User: What surface does this antibody Fv cover on its target, a MafI family immunity protein from Demequina activiva?

Target: MMATPDFEEIRGRVRGLLIALGPILSSDEAGEVDELLEHAELGEGLRTLAWLIVEEEKVVAPADIREIESLAVRMGIVDELPPGLSQYGVDDG

Starting Fv: VH: QVQLQESGPGLVKPSQTLSLTCTVSAYSSSSKYQWNWIRQHPGKGLEWIGYISSGGRTYYNPSLKSRVTISRDTSKNQFSLKLSSVTAADTAVYYCARYPIANGSMSWGQGTTLTVSS VL: DIQMTQSPSSLSASVGDRVTITCRASQNISSNLAWYQQKPGKVPKPLIYSASNLHSGVPSRFSGSGSGTDFTLTISSLQPEDVATYFCHQYYSRSRTFGAGTKLELK

Advisor: It covers a largely helical, acidic face, where target E32, E44, E55, E56 and E57 accompany the hydrophobic W51 and L52. Numbering is sequential along each chain rather than by an antibody scheme. All structures and binding effects here are computed predictions, not measurements.

User: What happens with heavy-chain R57K and light-chain N32L?

Advisor: The pair is predicted to strengthen binding greatly and becomes the running best. In CDR-L1, asparagine only grazes target P83, whereas leucine packs against target W51 and E80. In CDR-H2, lysine still rests on target E56 but loses arginine's hydrogen bond to that backbone and its salt bridge to E57. Covering the tryptophan plausibly outweighs those losses, though neither change is isolated.

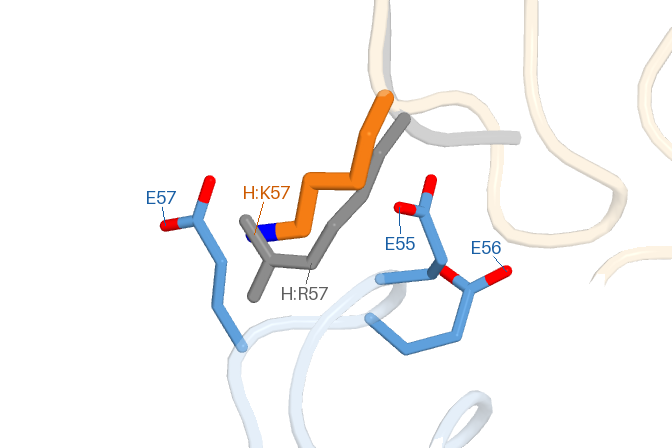
Heavy-chain R57K beside target E55, E56 and E57, with the old side chain gray, the new one orange and target residues blue. These views use one predicted model apiece and draw its polar contacts as dashes; only those that persist from model to model count as bonds in the text.

User: Building on that, what about heavy-chain S31K with light-chain Y91P?

Advisor: The modelled interface deteriorates. The CDR-H1 lysine reaches target E44 for a salt bridge but gives up serine's hydrogen bonds to E32. Proline removes most of the tyrosine's contact with target W51. Either loss could be responsible.

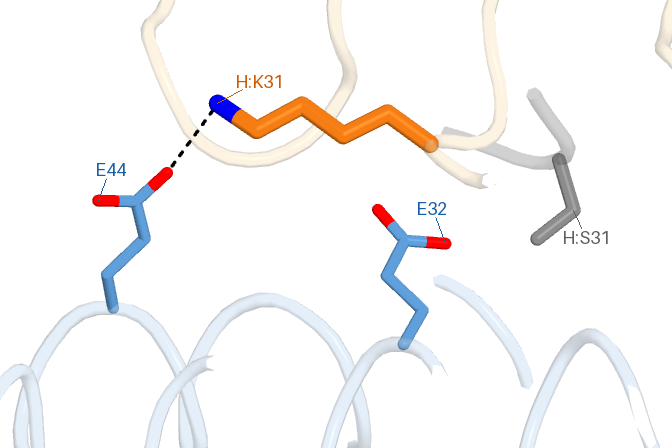
Heavy-chain S31K near target E32 and E44, with the old binder laid onto the new pose.

User: And heavy-chain Q34D with heavy-chain Y59H?

Advisor: The predicted effect is negative. Glutamine hydrogen-bonds to target E55, while aspartate puts a negative charge beside E55 and E56, probably repelling them. Histidine also loses tyrosine's hydrogen bonds to target E57 and the E55 backbone.

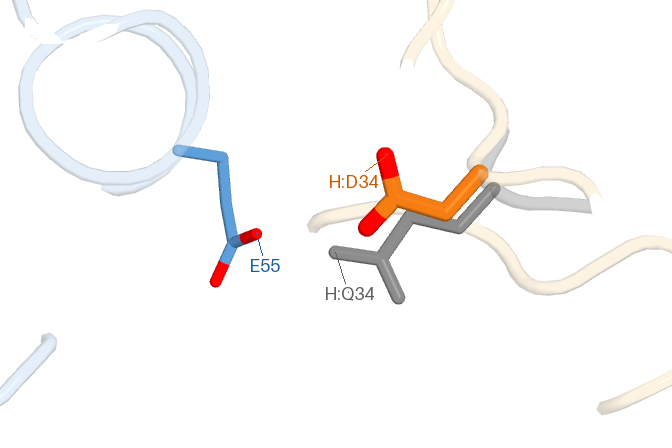
Heavy-chain Q34D beside target E55.

User: How do light-chain S30G and R94Y fare?

Advisor: They are predicted to weaken binding sharply. The serine hardly meets target D79, but the CDR-L3 arginine forms a salt bridge with target E55 and a hydrogen bond to the V54 backbone. Losing these is a likely cause, although this design has no reliable pose to inspect.

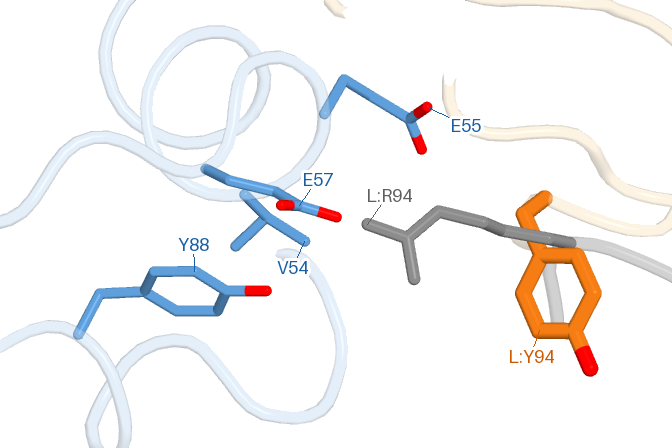
Light-chain R94Y with target V54, E55, E57 and Y88.

User: What about heavy-chain I101R with light-chain Y49E?

Advisor: Predicted binding weakens. The CDR-H3 arginine keeps isoleucine's contacts with target W51 and L52 and adds salt bridges to E55 and E56. The framework glutamate finds no lasting partner, where tyrosine brushes target R47. Hydrogen bonds from heavy-chain Y51 to target E55 and light-chain S50 to target E80 disappear, perhaps offsetting the new charge pairs.

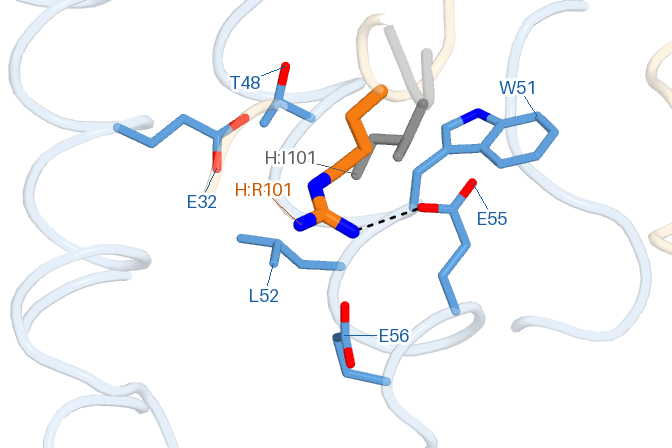
Heavy-chain I101R among target W51, L52, E55 and E56.

User: What if heavy-chain S31L accompanies the light-chain reversion L32N?

Advisor: The modelled interface deteriorates badly. The heavy-chain leucine touches target E29 and L52 and keeps the backbone hydrogen bond to E32, but lacks serine's side-chain bond. The reversion removes packing against target W51 and E80, which fits the idea that the light-chain leucine matters.

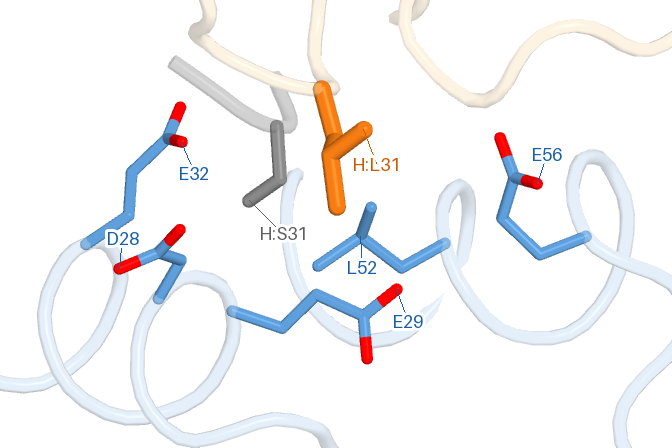
Heavy-chain S31L near target E29, E32 and L52.

User: And heavy-chain S29R with heavy-chain I101V?

Advisor: The predicted effect is neutral, so the running best stays. Heavy-chain position 29 only skims target E32 with either residue. Valine lies against target T48 and W51 instead of W51 and L52, suggesting that a smaller branched hydrophobe can serve here.

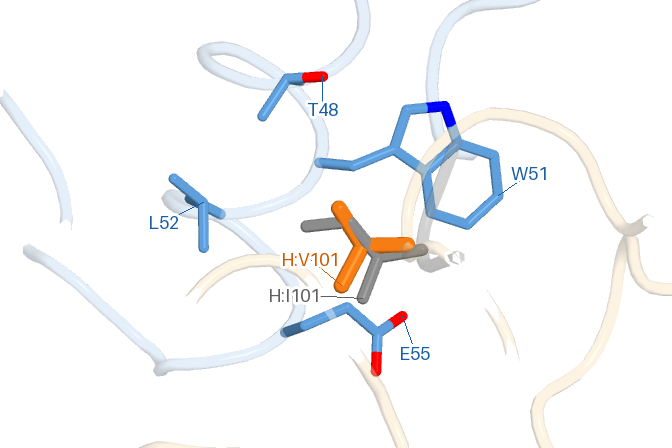
Heavy-chain I101V with target T48, W51 and L52.

User: What do heavy-chain S31G and light-chain L32P do?

Advisor: They are expected to weaken binding greatly, and the design cannot be placed with confidence. Glycine lacks the hydroxyl that bonds to target E32, and proline replaces the leucine covering target W51 and E80. Both could also alter loop shape.

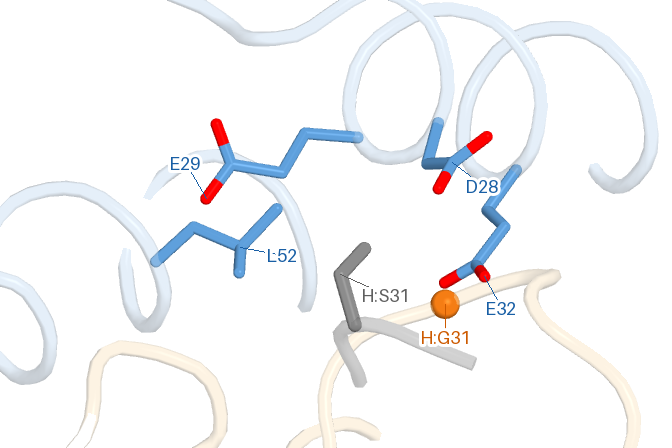
Heavy-chain S31G near target E29 and E32, with the variant laid onto the earlier pose.

User: How about heavy-chain S31R with light-chain S30Y?

Advisor: The predicted effect is strongly negative. Arginine exchanges serine's hydrogen bonds to target E32 for a salt bridge, and tyrosine turns a glancing contact with target D79 into packing. These contacts look reasonable and do not explain so large a drop.

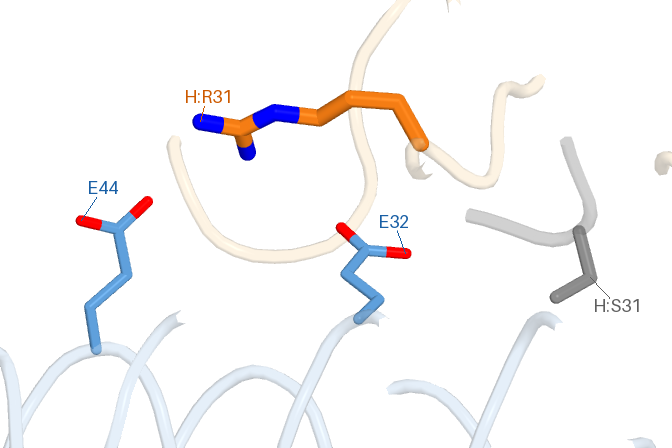
Heavy-chain S31R near target E32 and E44, with the old binder laid onto the new pose.

User: And heavy-chain S53Y with light-chain R94M?

Advisor: The modelled interface deteriorates severely, leaving no trustworthy pose. Tyrosine may be too bulky where serine hydrogen-bonds to target E56. Methionine has much of arginine's length but cannot reproduce its polar bonds to target V54 and E55.

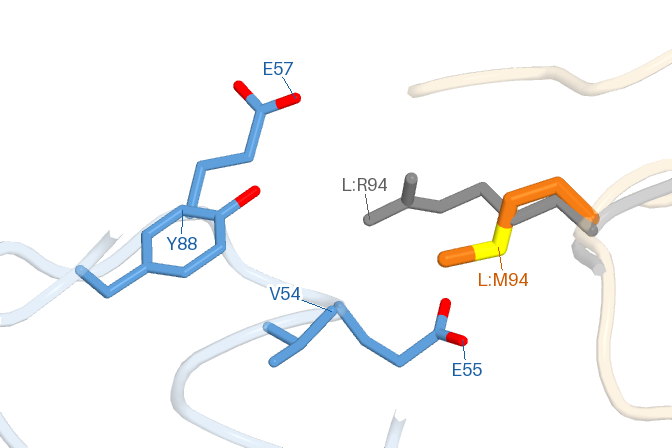
Light-chain R94M with target V54, E55, E57 and Y88.

User: What follows from light-chain S30D and L32G?

Advisor: Predicted binding is far weaker, and the pose is uncertain. Aspartate would bring a like charge near target D79, which serine just reaches, while glycine removes the side chain lying on target W51 and E80. Repulsion and lost packing are both plausible causes.

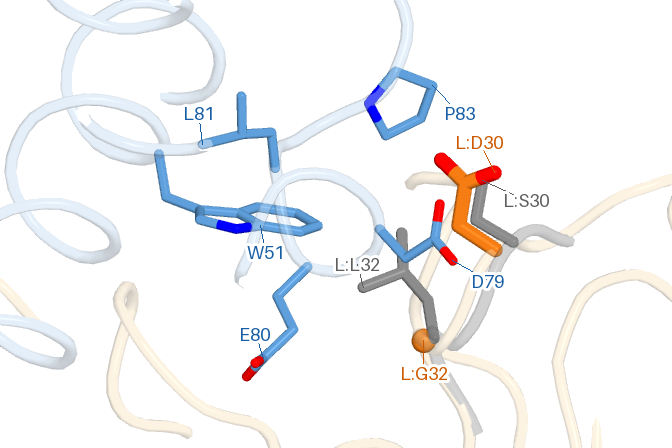
Light-chain L32G and S30D near target W51, D79 and E80, with the variant laid onto the earlier pose.

User: What if heavy-chain S31R is paired with heavy-chain Q34H?

Advisor: The modelled interface is about as good as before, and neither change is kept. Arginine leaves target E29 and E32 for a salt bridge with D28. Histidine stays against target E55 without glutamine's hydrogen bond. This arginine therefore seems tolerable in some settings, so it may not explain the earlier drop by itself.

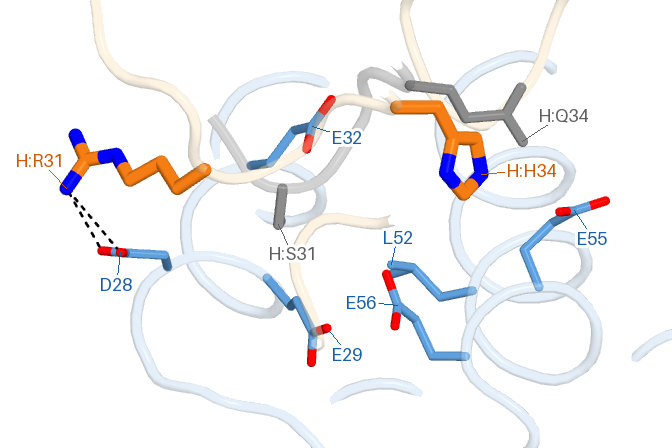
Heavy-chain S31R and Q34H with target D28, E32 and E55.

User: How do heavy-chain A102D and light-chain S30I fare?

Advisor: They are predicted to weaken binding markedly, with no dependable pose. The CDR-H3 alanine sits against target R47. Aspartate might pair with that arginine, but burying a charge on this acidic face could cost more. Isoleucine adds bulk near target D79 and may share the blame.

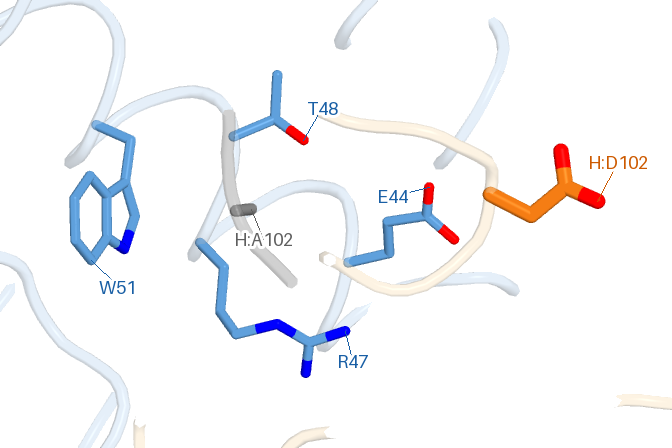
Heavy-chain A102D near target E44, R47 and W51, with the variant laid onto the earlier pose.

User: What about heavy-chain K32I and S53T?

Advisor: The modelled interface improves, making this the running best. Isoleucine keeps lysine's backbone hydrogen bond to target E32 and adds packing against target E32 and T48. Threonine preserves serine's hydrogen bond to target E56 while also pressing against E55 and E56. Both seem to fill space without sacrificing a polar contact.

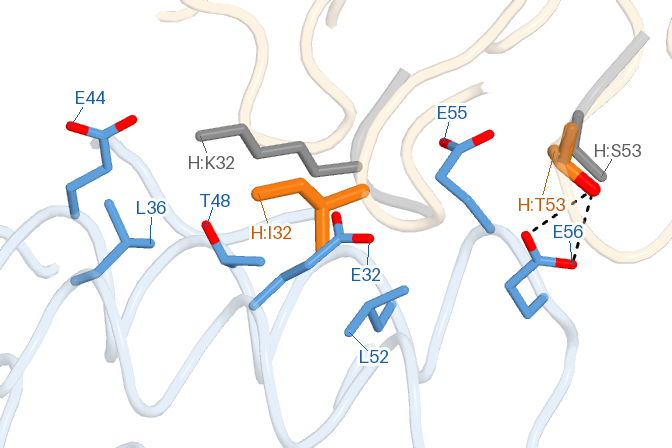
Heavy-chain K32I and S53T with target E32, T48, E55 and E56.

User: From there, what do heavy-chain S31A and Y59N do?

Advisor: The predicted effect is positive, and both join the running best. Here the serine already bonds to target E32 only through its backbone, and alanine retains that bond and the packing against D28 and E29. Asparagine loses tyrosine's hydrogen bonds to target E55 and E57, and heavy-chain T53 slips off E55. The contacts do not account for the gain.

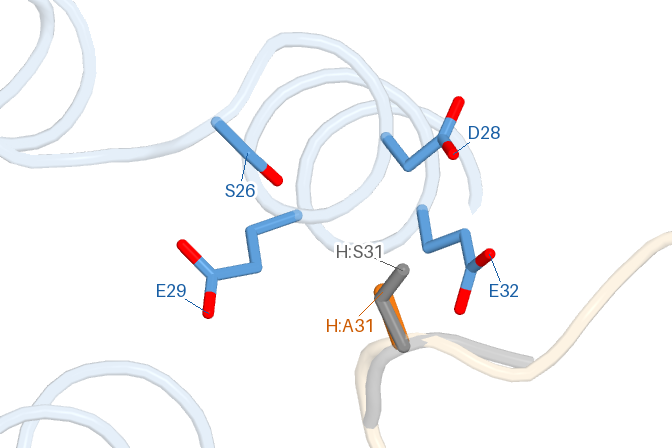
Heavy-chain S31A beside target D28, E29 and E32.

User: And heavy-chain A31H with heavy-chain I101F?

Advisor: This design is predicted to weaken binding. Histidine hydrogen-bonds to target D28 but loses alanine's backbone bond to E32. Phenylalanine keeps contact with target W51, L52 and E55 but not T48, and heavy-chain Q34 loses its hydrogen bond to E55. The larger rings may disturb the fit.

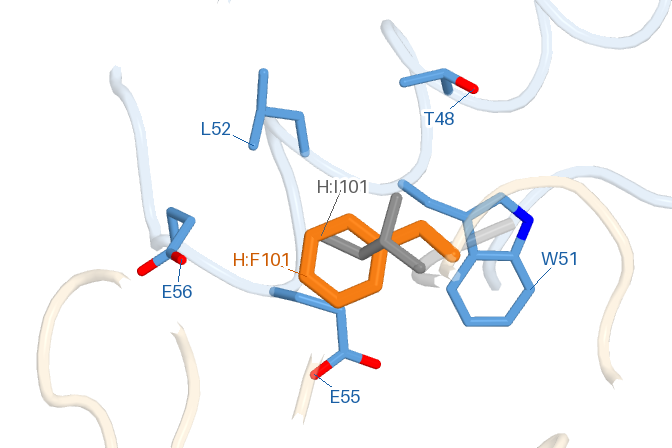
Heavy-chain I101F among target T48, W51, L52 and E55.

User: Which design comes out best overall?

Advisor: The one carrying heavy-chain S31A, K32I, S53T, R57K and Y59N with light-chain N32L. It is predicted to bind far more strongly than the start, with a confidently modelled interface.

Final Fv: VH: QVQLQESGPGLVKPSQTLSLTCTVSAYSSSAIYQWNWIRQHPGKGLEWIGYITSGGKTNYNPSLKSRVTISRDTSKNQFSLKLSSVTAADTAVYYCARYPIANGSMSWGQGTTLTVSS VL: DIQMTQSPSSLSASVGDRVTITCRASQNISSLLAWYQQKPGKVPKPLIYSASNLHSGVPSRFSGSGSGTDFTLTISSLQPEDVATYFCHQYYSRSRTFGAGTKLELK

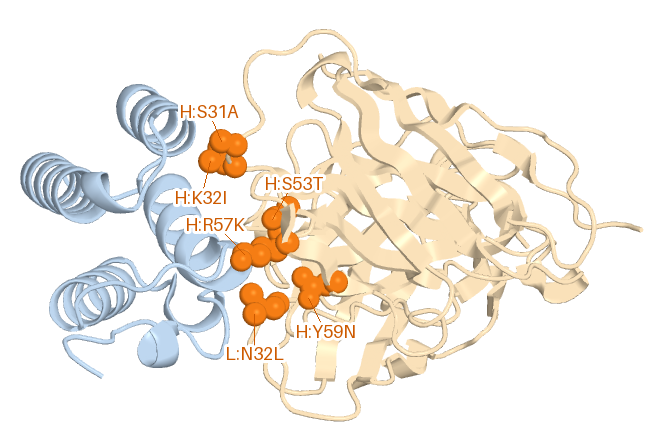
The final complex, with the target pale blue, the binder pale orange and side chains that differ from the start as orange spheres.

User: So what does this target want from a binder?

Advisor: Since the changes come in pairs, single-position preferences are inferences. The predictions favor hydrophobic cover around target W51: light-chain L32 and Y91, a branched aliphatic residue at heavy-chain 101, and the small heavy-chain A102. Heavy-chain I32 adds packing at target T48.

Around that patch, they favor hydrogen-bond donors facing the glutamates. Light-chain R94 and heavy-chain Q34 and Y51 engage target E55, heavy-chain T53 engages target E56, and light-chain S50 and N53 engage target E80. The CDR-H1 backbone holds target E32, with alanine a good fit at heavy-chain 31.

They disfavor designs that put acids near the target's carboxylates, replace light-chain S30, L32 or R94, or introduce glycine or proline at contact positions. Extra salt bridges are no shortcut: the predictions lean toward snug packing that preserves the central hydrogen bonds.